# Reading a minibinder's interface with CobQ

The target is CobQ, a cobalamin biosynthesis protein from Oscillospiraceae, or possibly one domain of it. Its site consists mostly of loops, with a few helical residues and the chain's tail, and faces a 64-residue, three-helix minibinder. All structures and binding effects here are computed estimates that experiments would have to confirm.

Target sequence: MEYVRKVTLITGDYGCGKTNLAVNLALFLAEKGKVSLVDIDSVNPYFRAADFAEMLAEKGVDVVFPQFANTNLDIPAFNFDLEAIVSKSDFTIIDAGGSEAGAYPAGRFESFFRALGSDFSALYVFNMYRLCGRSAEQVCETLRDVENACRVKCTALVNNSNLGAETTPETVRNSADFTDEASRISGLPIAFTSVCENEEQKDGFFPVKRLVKLPWEDFSEE

Starting binder: GEYRRLIIKHNYIMSQLMFFYLLKKYGGDVDKALRILKKSEMFKQYLKDSGETPEEVLKEFLSQ

Predicted starting complex, target first:
């Protein structure tokens, strides 16, 4: 996991499923040390890492979900000390919201991230099956907009292309060309591709469980 | 400001993604997809911030 560092910021495209990825990554790192998972996603009110805080704590992951305060129409204020969290942890994962809007609040930590140097990485997550017709060029335009919003350059891409419960090995294989194109356009390496947890571990694959569902997966007509 | 504009854009695009997901899930049933979408907080917030009606937004989604 070359692009997963002491402090990892997770950003992403619209509907990319980054929170599920963040929880899975935290559980993986918890086998290696003490993990803090910081949830600063101000744009997704549905399923948050906080919903799993007790289970995560039992596995060595401390979930931090700061309170947001609306001060006029400005950026939400956070009630936590990121530097203190990082100093108490072996790994810190920061789960930003998807899109420019989700990334925007992370911009207040720009100086802290810059000071970390090689101990910091920023991942950009996408899911090619949730693009609603957008091209790899358009996904990379959103990547640049995300970078501008959070004032951080992304370090690597994460291919989280999946169809939820319908995901097969072929679903993942069929995402390879899109991922290679996104890497070429952005100039960023591919950190890994997420796969079903029952897949054989291969270079570049990261096995995930479906722990955090997309917002619309909870709005069944019941 | 800038953050508010980004939030409005975000809620629009996410609502659009949700609408077309629901439309496919329910066999092209526009009325059902819209009823479910109207329950979501992101769509409610978009309508409040934009001043648009659900019918105006639906027309925009379907003209795509």
């Amino acid at each position: 996991m070359e692009y997963v560092r002491k402090v990892t910021l997770i950003t992403g495209d619209y509907g990319c499923g980054k929170t599920n990825l963040a929880v899975n990554l935290a559980l993986f790192l918890a086998e290696k040390g003490k993990v803090s998972l910081v949830d600063i996603d101000s744009v997704n009110p549905y399923f948050r890492a906080a919903d799993f805080a007790e289970m995560l704590a039992e596995k060595g992951v401390d979930v931090v979900f700061p309170q947001f305060a609306n001060t006029n129409l400005d950026i939400p204020a956070f009630n936590f000390d990121l530097e203190a969290i990082v100093s108490k942890s072996d790994f810190t994962i920061i789960d930003a919201g998807g899109s420019e809007a989700g990334a925007y609040p992370a911009g207040r930590f720009e100086s802290f991230f810059r000071a970390l140097g090689s101990d910091f990485s920023a991942l950009y997550v996408f899911n090619m099956y949730r693009l609603c017709g957008r091209s790899a060029e358009q996904v990379c335009e959103t990547l640049r907009d995300v970078e501008n919003a959070c004032r951080v350059k992304c370090t690597a891409l994460v291919n989280n292309s999946n169809l939820g419960a319908e995901t097969t090995p072929e679903t993942v294989r069929n995402s390879a060309d899109f991922t290679d194109e996104a890497s070429r356009i952005s100039g960023l390496p591919i950190a890994f591709t997420s796969v079903c947890e029952n897949e054989e571990q291969k270079d570049g694959f990261f096995p995930v469980k479906r722990l955090v569902k997309l917002p619309w997966e909870d709005f069944s007509e019941e | 400001g800038e953050y508010r504009r980004l939030i409005i854009k975000h809620n629009y695009i996410m609502s659009q993604l949700m609408f077309f997901y629901l439309l496919k899930k329910y066999g092209g049933d526009v009325d059902k997809a819209l009823r479910i979408l109207k329950k979501s907080e992101m769509f409610k917030q978009y309508l409040k911030d934009s001043g648009e009606t659900p019918e105006e937004v639906l027309k925009e989604f379907l003209s795509q």

Each candidate is made from the template, the best design so far, and compared with it. Mutations are always in the binder.

## Helix 1 near the target's Glu100 and Tyr14

Leu6 rests against target Glu100, Ala101 and Tyr104, while Lys9 forms a salt bridge with Glu100. What does mutating leucine 6 to arginine and lysine 9 to histidine do to affinity?

Prediction: It reduces it sharply. Arg6 keeps the same neighbours, but His9 only grazes Tyr14 and Glu100. The long arginine, the shorter and mostly neutral histidine, or both may be responsible.

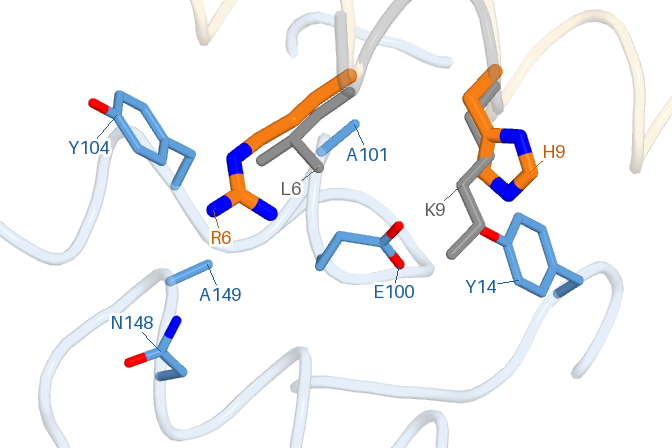
Leucine 6 to arginine and lysine 9 to histidine near Tyr14, Glu100, Ala101 and Tyr104, with old side chains gray, new ones orange and target residues blue. Each close-up shows one of several predicted models, with close polar atoms joined by dashes; a bond that most other predictions lack is treated as absent in the text.

Ile13 lies against target Tyr14, and Gln45 has no lasting contact. Does changing isoleucine 13 to histidine and glutamine 45 to lysine leave the target more firmly bound?

Prediction: No, about as firmly, so the template stays. His13 still meets Tyr14 and Lys45 stays clear, suggesting that both positions have some latitude.

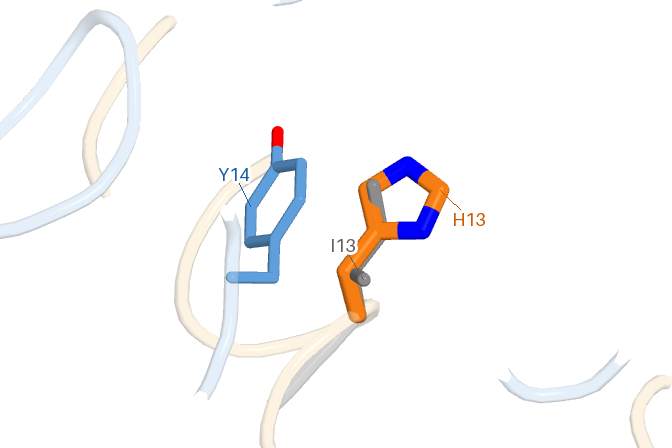
Isoleucine 13 to histidine beside target Tyr14.

Besides Leu6, consider Ile7, which skims target Val43 and Ala101, and Tyr26, which skims Ser220 and Glu221. With leucine 6 to tyrosine, isoleucine 7 to leucine and tyrosine 26 to asparagine, does the binder hold on as well?

Prediction: No, far less well. Tyr6 turns toward target Tyr14 and Val43, hydrogen bonding to Asp41 and the Gly98 backbone. Leu7 meets Val43, and Asn26 is out of contact. Binder His10 loses its hydrogen bond to target Ser99, so the new ring may be displacing a useful interaction.

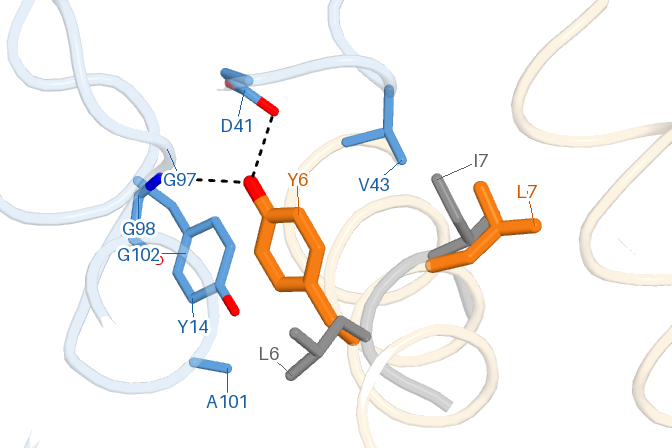
Leucine 6 to tyrosine and isoleucine 7 to leucine near target Tyr14, Asp41, Val43 and Gly98, with the old binder laid onto the new pose.

## The binder's tyrosines and helices 2 and 3

Tyr3 hydrogen bonds to target Ser42 and nestles among Asp74, Ile75, Pro76, Tyr104 and Pro105. Tyr21 meets target Trp216, and Lys32 meets Glu221. How does affinity respond to tyrosine 3 to methionine, tyrosine 21 to phenylalanine and lysine 32 to tyrosine?

Prediction: It falls. Phe21 keeps Trp216, but Tyr32 loses Glu221, and Met3 reaches only Leu73, Tyr104 and Pro105. Methionine probably covers this patch less well than a broad ring.

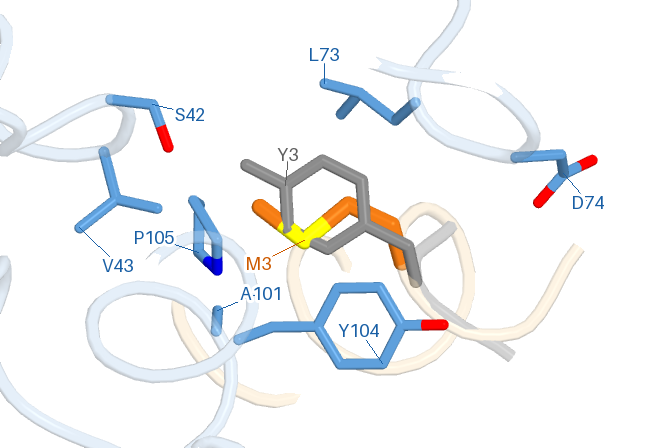
Tyrosine 3 to methionine near target Ser42, Leu73, Tyr104 and Pro105.

From those same contacts, would tyrosine 3 to isoleucine, tyrosine 21 to leucine and lysine 32 to histidine give a firmer grip than the template's?

Prediction: No, a weaker one. Ile3 retains only Tyr104, Leu21 touches Arg130 and Trp216, and His32 disengages. Position 3 is again a suspect, though neither candidate isolates it.

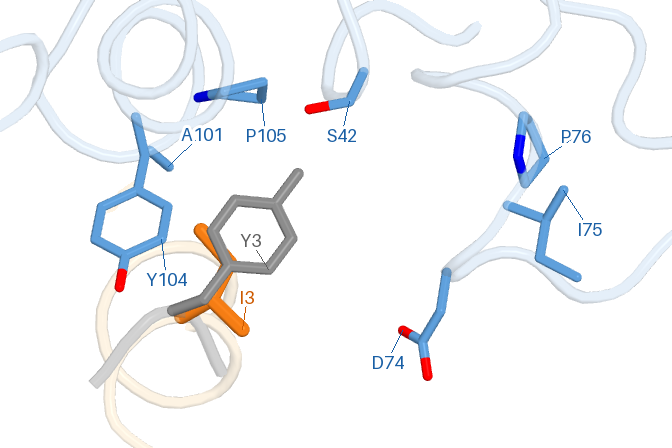
Tyrosine 3 to isoleucine near target Ser42, Pro76 and Tyr104.

Arg35 brushes target Glu221, while Glu41 leans on target Tyr46 and shares a backbone hydrogen bond with it. Does a candidate with arginine 35 to glutamate and glutamate 41 to methionine hold on as well?

Prediction: Yes, about as well, leaving the template unchanged. Glu35 has no lasting partner. Met41 adds Pro45 and keeps both Tyr46 interactions, plausibly because a backbone bond needs no particular side chain.

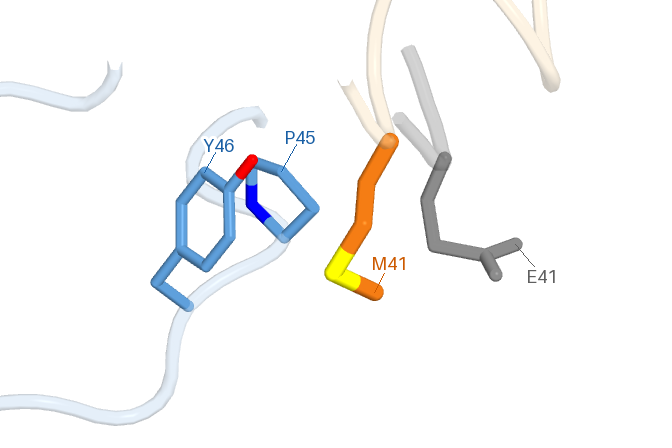
Glutamate 41 to methionine beside target Pro45 and Tyr46.

## Along the face of helix 1

His10 sits among target Tyr14, Val43 and Ala101 and hydrogen bonds to Ser99, while Tyr21 meets Trp216. What do histidine 10 to methionine and tyrosine 21 to phenylalanine do to affinity?

Prediction: They reduce it greatly. Both new residues keep the packing, but Met10 loses the Ser99 bond. That loss is the likeliest cause, although Phe21 may contribute.

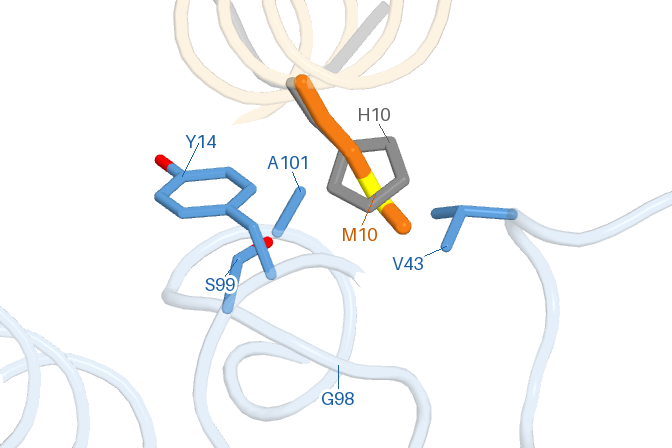
Histidine 10 to methionine among target Tyr14, Val43, Ser99 and Ala101.

Leu6 faces target Glu100, Ala101 and Tyr104, and Met18 touches Trp216 and Phe219. Do leucine 6 to tyrosine and methionine 18 to tryptophan secure the target more firmly?

Prediction: No, less firmly. Tyr6 extends to Ala149, while Trp18 keeps only Trp216. Either larger side chain could be disturbing the helix's fit.

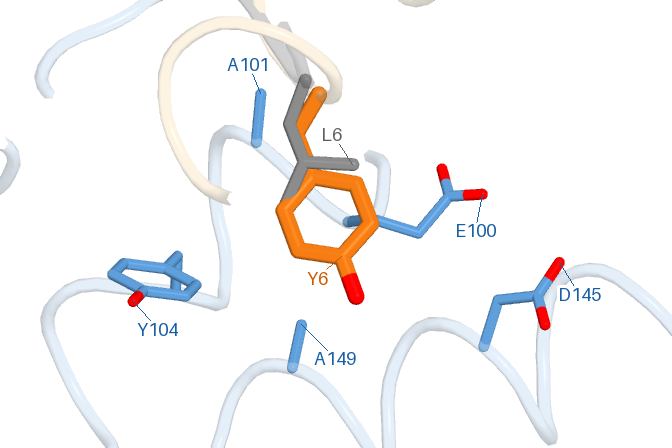
Leucine 6 to tyrosine near target Glu100, Ala101, Tyr104 and Ala149.

Lys9 pairs with target Glu100, Ile13 contacts Tyr14, and Tyr26 skims the tail. Does the hold survive lysine 9 to valine, isoleucine 13 to leucine and tyrosine 26 to glutamate?

Prediction: It weakens greatly. Leu13 keeps Tyr14, Val9 hardly reaches it, and Glu26 makes no lasting contact. The salt bridge disappears and binder Glu2 sits near Glu100, suggesting repulsion. Valine is also a poor helix former.

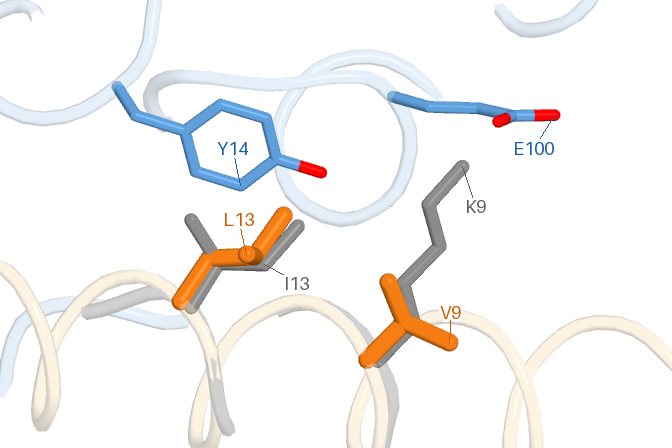
Lysine 9 to valine and isoleucine 13 to leucine near target Tyr14 and Glu100.

Glu2 lies against target Tyr104, and Leu17 against Tyr14, Cys132 and Trp216. What happens to affinity with glutamate 2 to lysine and leucine 17 to isoleucine?

Prediction: It rises, and this candidate becomes the template. Lys2 still meets Tyr104. Ile17 trades Cys132 for Arg130, and binder Gln16 picks up Cys132. Removing an acid near Glu100 may help, as may isoleucine's shape. Lys9 loses its salt bridge here, so that bridge appears dispensable.

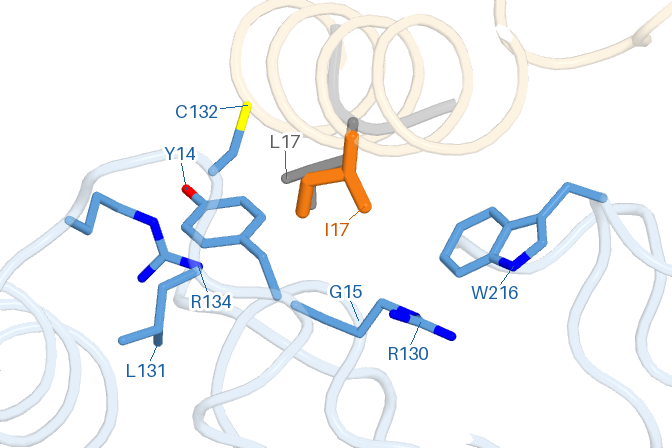
Leucine 17 to isoleucine among target Tyr14, Arg130, Cys132 and Trp216.

Leu6 still contacts target Glu100, Ala101 and Tyr104, Phe20 touches Cys132, and Met42 touches Tyr46. Do leucine 6 to alanine, phenylalanine 20 to aspartate and methionine 42 to tyrosine tighten the grip?

Prediction: Yes, and all three carry forward into a new template. Ala6 keeps Glu100 and Ala101, Asp20 keeps Cys132, and Tyr42 covers Pro45 and Tyr46. A smaller residue may let helix 1 settle, and rings stack well on proline, but the credit cannot be divided. Binder Tyr3 loses its Ser42 bond, which therefore seems optional.

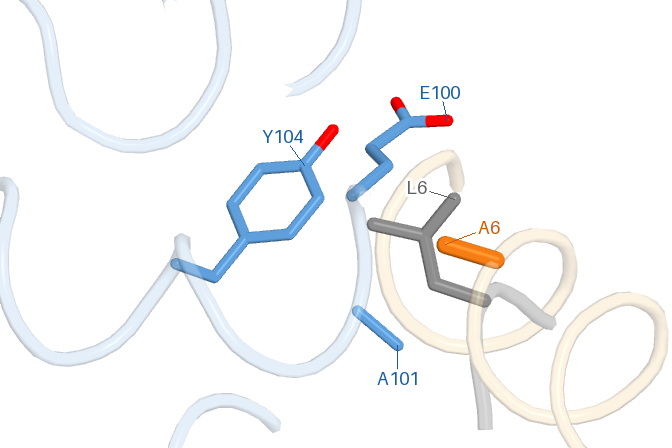
Leucine 6 to alanine near target Glu100, Ala101 and Tyr104.

## Helices 1 and 2 and the target's tail

Lys2 now only grazes target Tyr104, Ala6 meets Glu100 and Ala101, and Lys32 forms a salt bridge with Glu221. With lysine 2 to arginine, alanine 6 to phenylalanine and lysine 32 to tyrosine, is the hold as good?

Prediction: No, it is weaker. Arg2 drifts free, Phe6 reaches Tyr104, and Tyr32 touches Glu221 without a charge to pair. Bulk at 6 or the lost bridge could explain this, despite new polar contacts elsewhere.

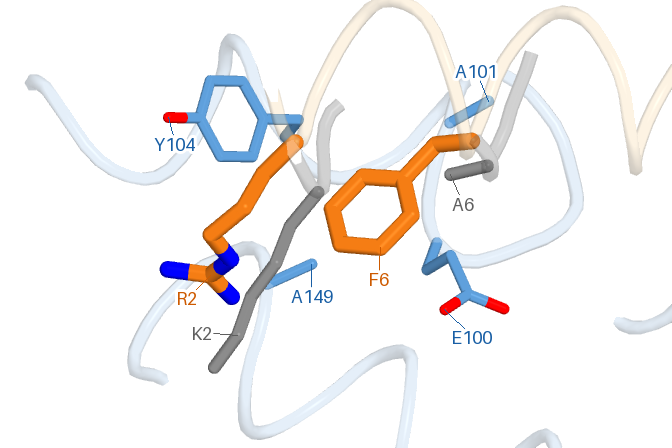
Alanine 6 to phenylalanine and lysine 2 to arginine near target Glu100, Ala101 and Tyr104.

Ile36 lies along target Phe219, Ser220 and Glu221, while Lys39 touches Phe219 and hydrogen bonds to the Ser220 backbone. What do isoleucine 36 to asparagine and lysine 39 to serine do to affinity?

Prediction: They leave it about the same, and the template stays. Both new residues only brush the target, suggesting that these tail contacts contribute little.

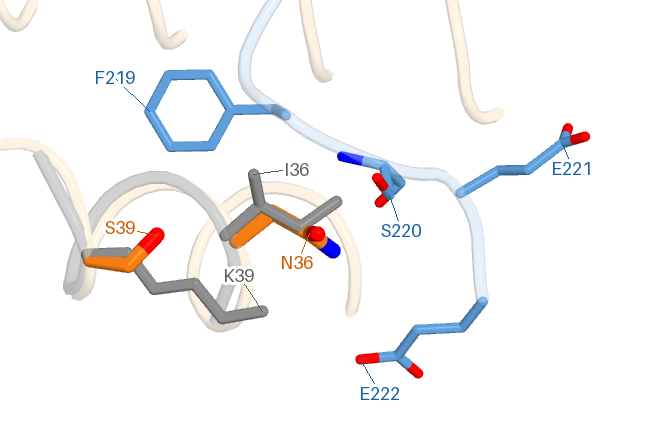
Lysine 39 to serine and isoleucine 36 to asparagine beside target Phe219, Ser220, Glu221 and Glu222.

Tyr3 contacts target Asp74, Ile75, Pro76 and Tyr104, Ile7 meets Ala101, and His10 retains its Ser99 bond. Is the target held more firmly after tyrosine 3 to asparagine, isoleucine 7 to serine and histidine 10 to valine?

Prediction: No, far less firmly, and the binder's placement is too uncertain to assign contacts. Shrinking all three side chains probably strips helix 1 of its anchors.

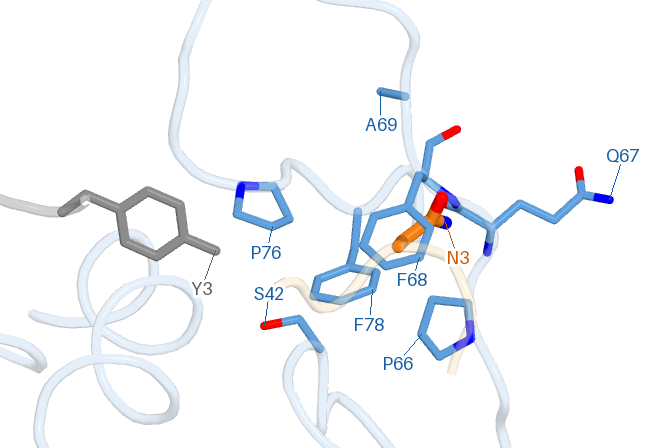
Tyrosine 3 to asparagine near target Ser42, Phe68 and Pro76, with the candidate laid onto the template's pose.

Lys9 now just skims target Tyr14, and Lys39 contacts Phe219 and Ser220. Does a candidate with lysine 9 to proline and lysine 39 to arginine hold on as well?

Prediction: No, far less well, with no reliable binding arrangement. Proline lacks the backbone hydrogen a helix needs, so distortion of helix 1 is likelier to blame than the conservative arginine.

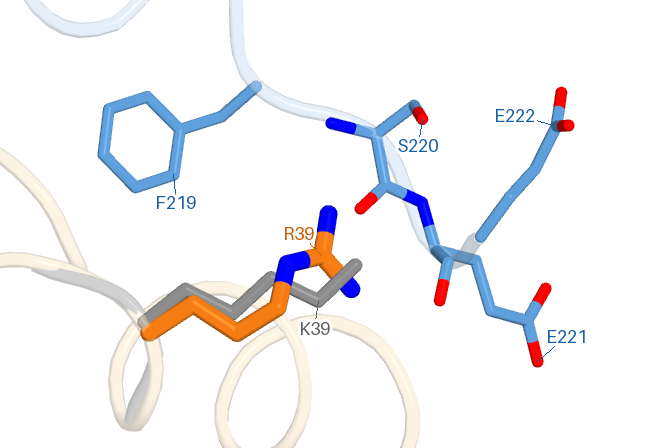
Lysine 39 to arginine near target Phe219, Ser220 and Glu221, with the candidate laid onto the template's pose.

## The whole interface

The best design carries glutamate 2 to lysine, leucine 6 to alanine, leucine 17 to isoleucine, phenylalanine 20 to aspartate and methionine 42 to tyrosine. It is predicted to bind far better than the start, with a confidently modelled interface.

Final binder: GKYRRAIIKHNYIMSQIMFDYLLKKYGGDVDKALRILKKSEYFKQYLKDSGETPEEVLKEFLSQ

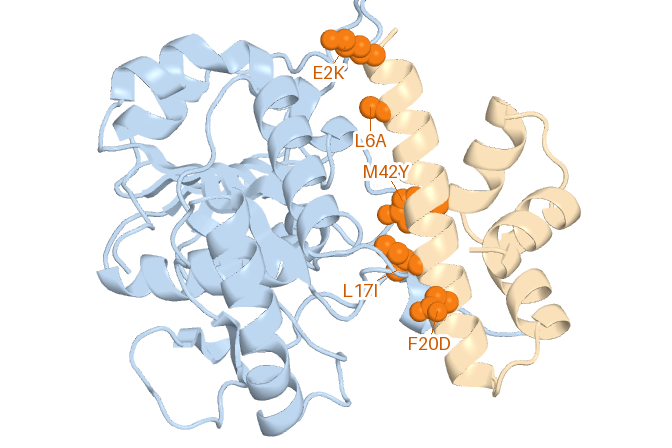
The final complex, with the target pale blue, the binder pale orange and side chains that differ from the start as orange spheres.

The predictions favor an intact helix 1 carrying the interface, though every clue comes from combined mutations. They favor a broad ring at binder position 3 against target Pro76 and Tyr104, a small residue at 6 beside Ala101, and histidine at 10 bonding to Ser99. Binder Met14, Ile17, Met18 and Tyr21 supply nonpolar cover for target Tyr14 and Trp216. Beyond that helix, the preferred design has Lys32 near target Glu221 and Tyr42 over Pro45 and Tyr46, while binder positions 13, 35, 36, 39, 41 and 45 appear more forgiving.

The predictions discourage bulk at 6, replacing Tyr3 or His10, and exchanging Lys9 for histidine, valine or proline. An acid at 2, near the target's Glu100, may also be worth avoiding.